Swaps in a nanobody against Bacillales dUTP diphosphatase

The target is dUTP diphosphatase from Bacillales: MTNERPVTQVKIKKLHQDAVIPAYARAMDAGFDLVAVEDTLIAPGQSAKVPTGLAFALPEGFELQVRPRSGISAKTKLRLSNAPGTVDAGYRGEVCVLIDNIRIASGKSGKVCLGAGENEVTVEQEVDAHSYLIKKGDRIAQGVIAIVPVAQFEVVDELDETERGAGGFGSSGIKS

The starting nanobody, numbered sequentially rather than by an antibody scheme: EVQLVESGGGLVQAGGSLRLSCVASGIISEDSALAWYRQPPGNERDWVATIYEGFTRYADSVKGRFTVSRDNAKNTLYLQMNSLEPEDTATYYCWDADRDIWGQGTLVTVSS

In silico complex, binder last:
Amino acid sequence: MTNERPVTQVKIKKLHQDAVIPAYARAMDAGFDLVAVEDTLIAPGQSAKVPTGLAFALPEGFELQVRPRSGISAKTKLRLSNAPGTVDAGYRGEVCVLIDNIRIASGKSGKVCLGAGENEVTVEQEVDAHSYLIKKGDRIAQGVIAIVPVAQFEVVDELDETERGAGGFGSSGIKS
Amino acid sequence: EVQLVESGGGLVQAGGSLRLSCVASGIISEDSALAWYRQPPGNERDWVATIYEGFTRYADSVKGRFTVSRDNAKNTLYLQMNSLEPEDTATYYCWDADRDIWGQGTLVTVSS
């Protein structure tokens, strides 16, 4: 027996010539990069729908999760609006990444704002300095293929006791 | 081998309308991903619009003015262009994403 990672076949279509077909960078990576297919400017406090130019056909019992990239979350004030985003097995439309710019407006307008690496970028229009320009080709999120079972609910009067019980939200402590 | 042939280009005044057609020699189905691109004189080819499964998406520069549609029974892709501007002057190409083939293009010139 070998320690092989399970494989499921996922059909993918390009909807734009510049769309980037994802790949796992390393064999052990949980996710593959999702790449912006066009430039998107996001003013402070605003949200945008960043297209990938890709459509997926997932097999039944699977979803595609759209998750943040830690490098972007650590370096910037860009956040995915609905992480993890859910792409259902029946969804055939373009996959987009919903992104918020959580910065407060700087109050300074000019032709300089921020890139997805928190670097200065020049733009043609007057924008608030705390705007983000996501450029075509930027790796803006990651995709993860996940198994999703269907729940069949049984309504009961009581739940079985567990060691955790009803102790959510850090009840197991911070100092393990 | 499938071929794509665009037609409907020509000279039009700013504010006018044109309808482009792209006829495929092969079968087009609902799951075909089809697009329009344009190449302004001396510039790179730019994406204009895509249609796939009844989803459509448009470049910001044409949104609200252009409409992509298709007639699968006629193996034809359409681009309705309204409120044309001189910046819309370009050779327009259709693209079949599944086959990765392009038409020869049709020239649209918008005069001021």

All structures and outcomes here are computed predictions, not measurements.

Trial 1 edits the starting design by F55W+A97S, and the binder is predicted to bind more strongly. In CDR2, F55 rests only on target G93, while the larger W55 also covers target L15 and E94. In CDR3, A97 grazes target K14, whereas S97 adds a hydroxyl and hydrogen bonds to that residue's backbone. Binder A33 also settles against target L15. Either swap could account for the gain, and both carry forward in the current lead.

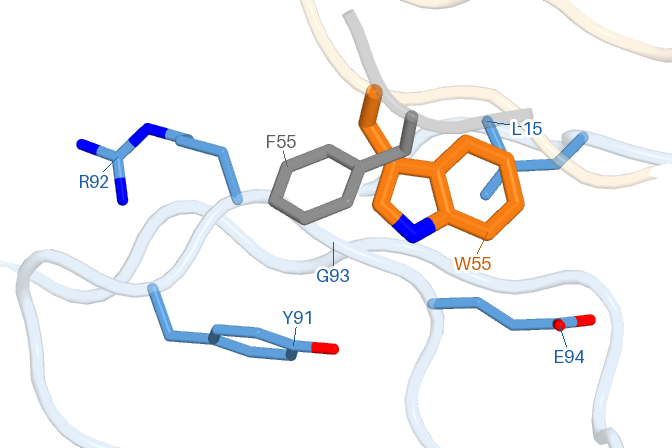
F55W beside target L15, G93 and E94, with the old side chain gray, the new one orange and target residues blue. Each close-up shows one of several predicted models, with close polar atoms joined by dashes; the text counts only contacts that most of the models share.

Trial 2, D98W+D100Y in CDR3, is predicted to be highly unfavorable for binding. Binder D98 forms a salt bridge with target K13, and D100 just reaches target Q17. With both acids replaced by aromatics, the nanobody cannot be placed reliably. Losing the charge pair is a likely cause, though the added bulk may also matter.

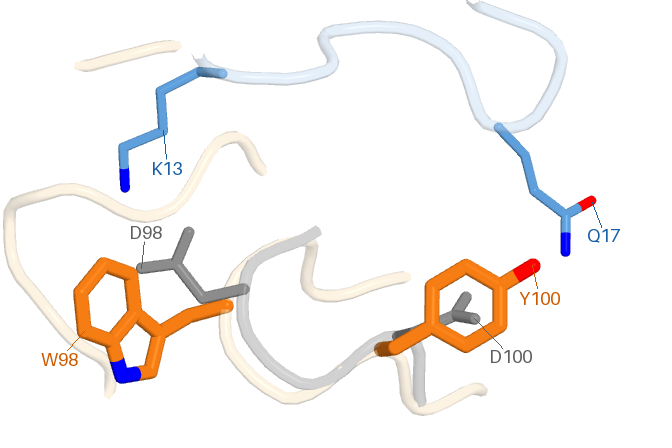
D98W+D100Y overlaid on the earlier pose, near target K13 and Q17.

When trial 3 introduces S97N into the current lead, predicted binding declines sharply. Binder S97 hydrogen bonds to the backbone of target K14, and the variant has no dependable binding geometry. Asparagine can also form hydrogen bonds, so polarity alone appears insufficient, and the position may need serine's short reach.

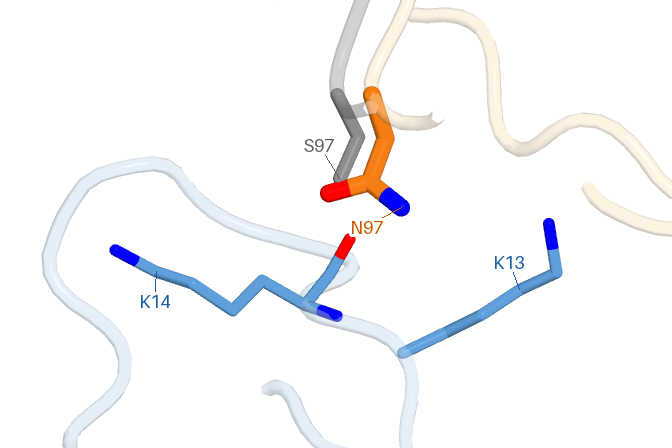
S97N beside target K13 and K14.

Trial 4, W95Y+S97E, gives a large predicted affinity loss. In CDR3, W95 lies against target K14, H16 and Q17, near the backbone bond made by binder S97. The variant's placement is uncertain. A smaller ring and a longer, charged neighbor could each disturb this patch.

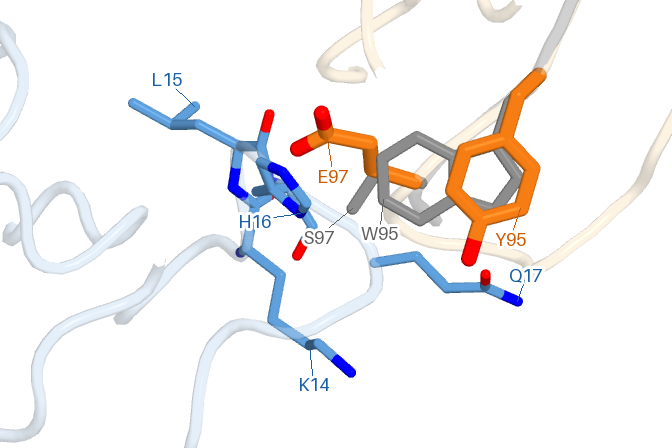
W95Y+S97E overlaid on the earlier pose, along target K14 to Q17.

In trial 5, S32G+D98N greatly reduces modelled affinity. CDR1 position 32 only brushes target K13 before and after, while binder N98 makes a hydrogen bond to that lysine in place of the salt bridge. This suggests that the charge at 98 matters, although glycine may also loosen CDR1.

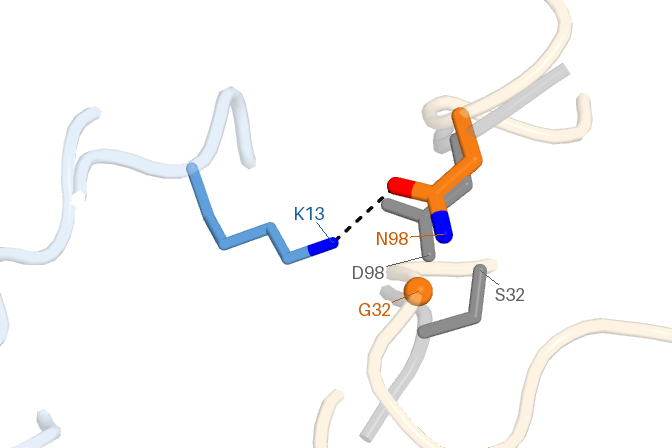
S32G+D98N around target K13.

Trial 6 edits the current lead by S97L, and it is expected to bind far less strongly. Leucine has no hydroxyl to offer the backbone of target K14, and no convincing complex emerges. Together with asparagine and glutamate, it suggests that larger side chains fit poorly here, whatever their polarity.

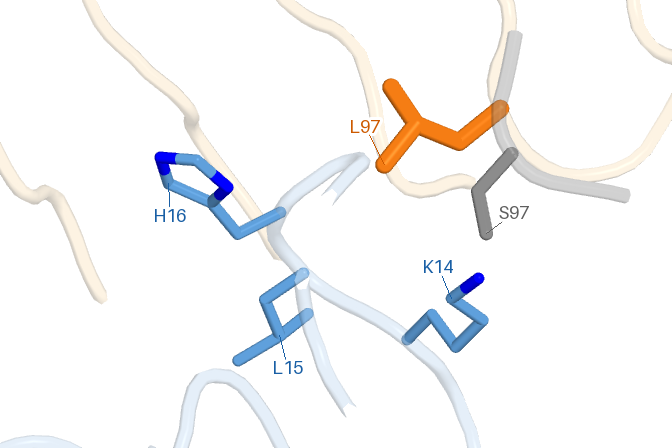
S97L beside target K14, L15 and H16.

Trial 7, Y52L in CDR2, is computed to be favorable for binding. Binder Y52 touches target K13, L15, A55 and R92. L52 keeps only K13 and L15, and binder A33 eases off target L15. The shrinking contacts do not explain the gain, though a compact aliphatic group may sit more comfortably against a leucine and a lysine's hydrocarbon stem. L52 joins the current lead.

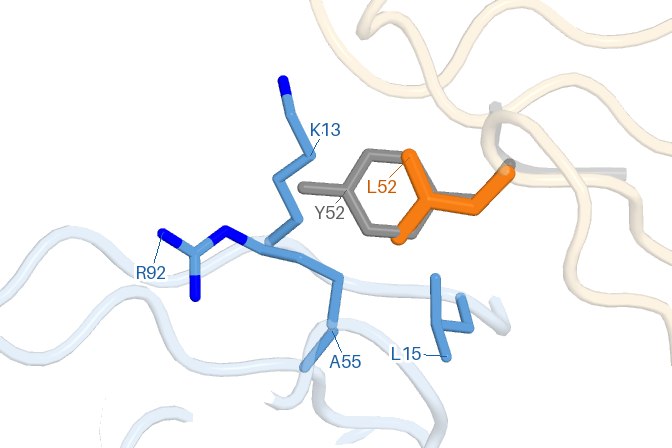
Y52L among target K13, L15, A55 and R92.

When trial 8 introduces D31E+D98W, predicted binding falls steeply. In CDR1, D31 leans on target K13 and hydrogen bonds to it through the binder backbone, while D98 supplies the salt bridge. The variant finds no well-defined position. Both trials containing D98W fare badly, which casts suspicion on that swap, but neither tests it alone.

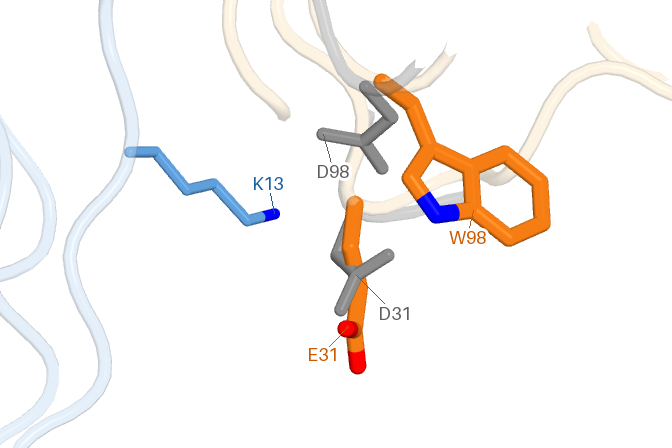
D31E+D98W around target K13.

Trial 9, L52Y+W55Y, gives a predicted affinity loss. Binder Y52 regains target A55, and Y55 keeps the tryptophan's partners while adding a hydrogen bond to target E94. Binder D31 also gains a salt bridge with target K13, and binder A33 returns to target L15. These added contacts do not explain the loss, but undoing the favorable swap of trial 7 probably contributes.

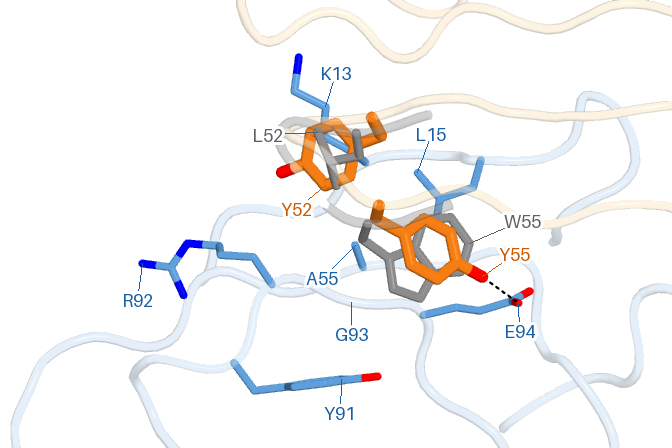
L52Y+W55Y near target K13, L15, A55, G93 and E94.

In trial 10, W55H severely reduces computed affinity. Binder W55 spans target L15, G93 and E94, and with histidine the binding mode becomes uncertain. The smaller, more polar ring probably cannot cover this loop surface as the broad indole does.

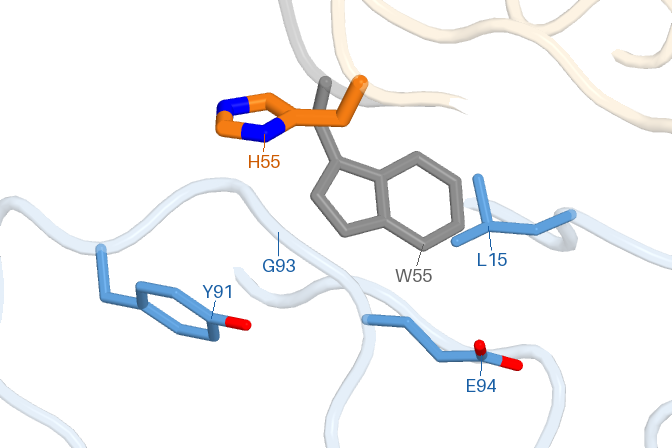
W55H beside target L15, G93 and E94.

Trial 11 edits the current lead by A33V+G54E, and it is predicted to bind more strongly. In CDR1, A33 only skims target K13, K14 and L15, whereas the branched V33 nestles against K13 and L15. Binder D31 gains a salt bridge to target K13, and binder L52 loses contact with that lysine. CDR2 position 54 makes no lasting target contact as either residue. The contacts point toward the valine, but the swaps are not tested separately, and both enter the current lead.

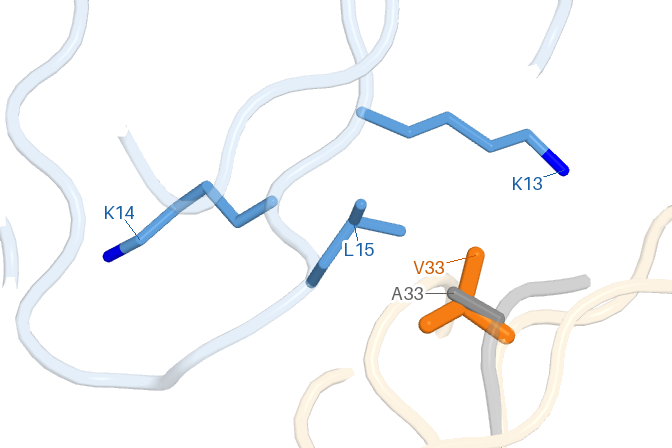
A33V beside target K13, K14 and L15.

Trial 12, R57G+W95Y, is modelled as very unfavorable for binding. In CDR2, R57 forms salt bridges with target E38 and E94 and lies along P51 and E94. Glycine keeps none of this. Meanwhile, binder Y95 only grazes target Q17, where tryptophan covers H16 and Q17. Separate parts of the interface lose contact at once, so the cost cannot be assigned to either.

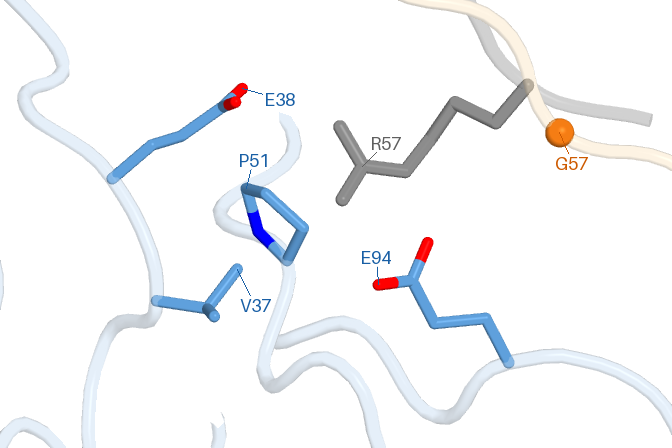
R57G near target E38, P51 and E94.

When trial 13 introduces S32Y+W95L, expected binding declines steeply. Binder Y32 remains as marginal to target K13 as serine is. Binder L95 holds on to target Q17 but loses H16, and the salt bridge from binder D31 to target K13 disappears. As with tyrosine at 95, the replacement seems too small to span both loop residues, though the bulk at 32 may share the blame.

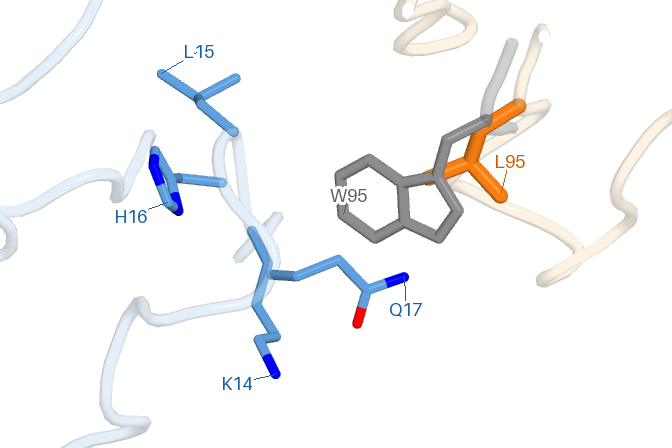
W95L near target H16 and Q17.

Trial 14, S32W+R57V, brings a large predicted affinity loss. Binder W32 loses even serine's faint contact with target K13, so its size adds nothing to the interface. Binder V57, short and uncharged, scarcely reaches target E94 and gives up E38 and P51. The lost salt bridges are the likelier cause.

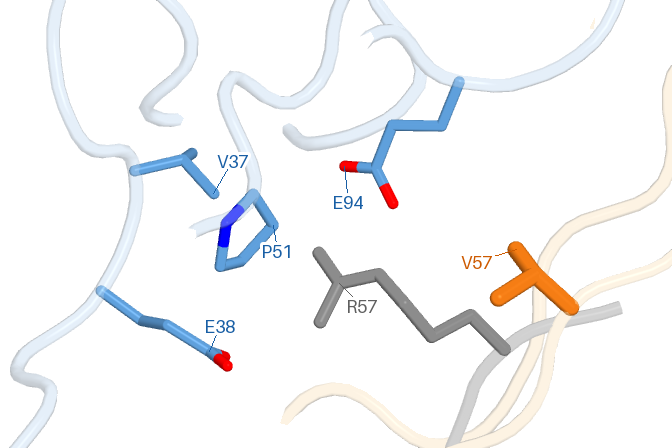
R57V near target E38, P51 and E94.

In trial 15, R57Y alone greatly reduces predicted affinity. Binder Y57 rests on target L15 and G93 and hydrogen bonds to the backbone of target R92, but it cannot form arginine's salt bridges. Binder L52 and W55 both leave target L15, with W55 picking up target R92, and binder D31 loses its salt bridge. The new contacts apparently cannot make up for the missing charge and the disturbed packing.

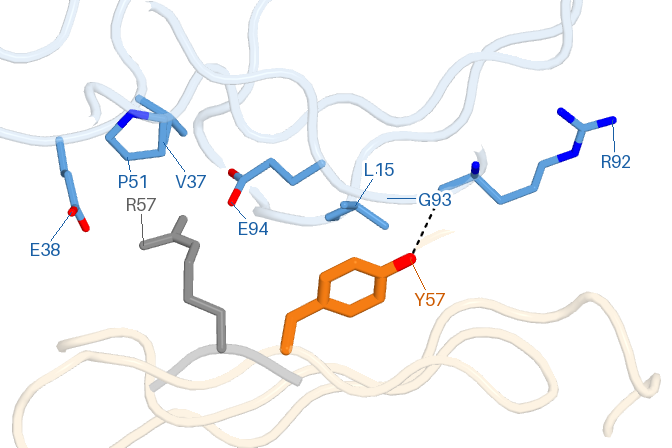
R57Y among target L15, E38, R92, G93 and E94.

Trial 16 edits the current lead by V33A+R57I, and it is expected to bind much less strongly. Binder A33 gives up valine's hold on target K13 and L15, while I57 touches target L15 and E94 without pairing any charge. Binder W55 trades target L15 and E94 for R92, and binder D100 gains a hydrogen bond to target Q17. Both swaps remove contacts that look useful, and both may contribute.

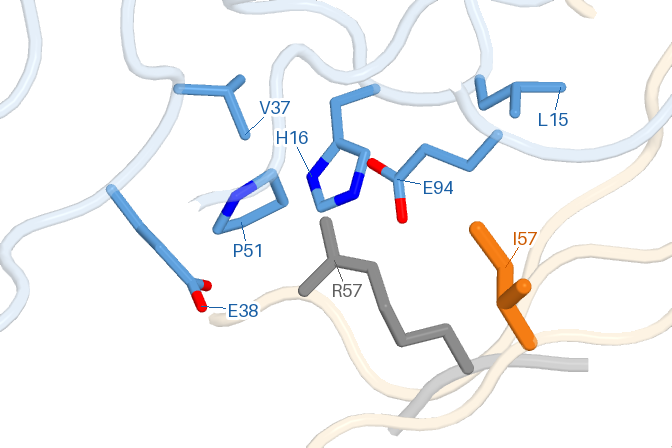
R57I near target L15, E38, P51 and E94.

Trial 17, R57F, is predicted to be highly unfavorable for binding. Phenylalanine offers no charge to target E38 and E94, and the variant has no trustworthy placement. Small, branched and aromatic replacements all fare badly at binder position 57, which suggests a need for arginine's charge and reach.

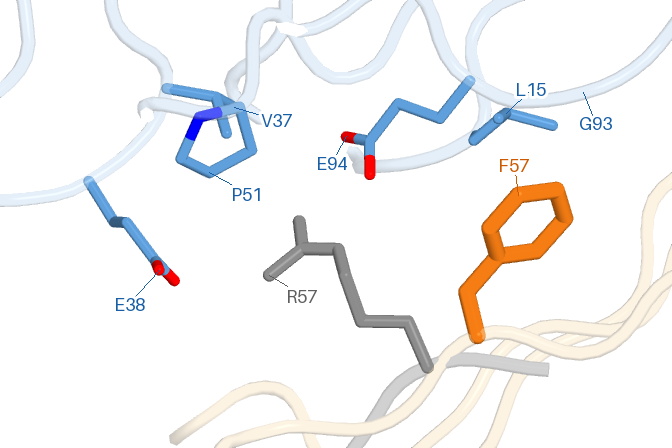
R57F near target E38, P51 and E94.

The best design is the current lead from trial 11, carrying A33V+Y52L+G54E+F55W+A97S. It has a confidently modelled interface and is predicted to bind far more strongly than the start.

Its sequence: EVQLVESGGGLVQAGGSLRLSCVASGIISEDSVLAWYRQPPGNERDWVATILEEWTRYADSVKGRFTVSRDNAKNTLYLQMNSLEPEDTATYYCWDSDRDIWGQGTLVTVSS

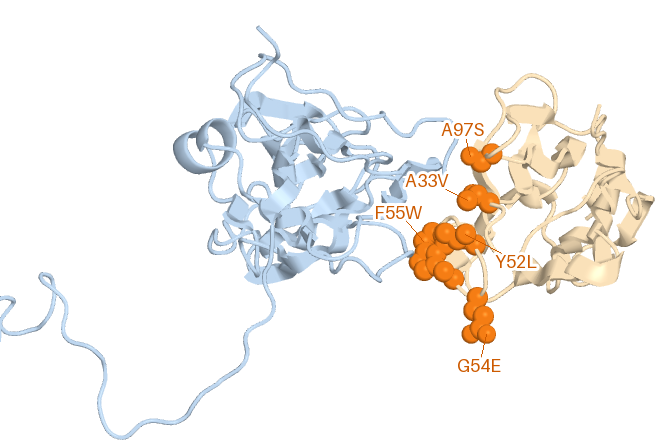
The final complex, with the target pale blue, the binder pale orange and the side chains that differ from the start as orange spheres.

The predictions favor a binder that follows target K13 to Q17 and pairs charges on either side of L15. That means arginine at binder position 57 for target E38 and E94, and aspartates at binder positions 31 and 98 for target K13. Around target L15, they favor a hydrophobic cluster of binder V33, L52 and W55, with the tryptophan extending to target E94. The evidence for valine is shared with E54, which has no steady partner.

They also favor a broad tryptophan at binder position 95 over target H16 and Q17, and a small serine at 97 bonded to the backbone of target K14. Binder T50 and Y37 hydrogen bond to the backbones of target L15 and Q17, while framework W47 and W102 rest against target H16 and Q17, though no trial tests these supports.

The predictions argue most directly against neutral replacements for binder R57, larger residues at 97, histidine at 55 and a return to tyrosine at 52. Removing the charge at 98 or shrinking W95 also looks costly, on the evidence of paired swaps. Extra contacts alone are a poor guide to predicted affinity at this site.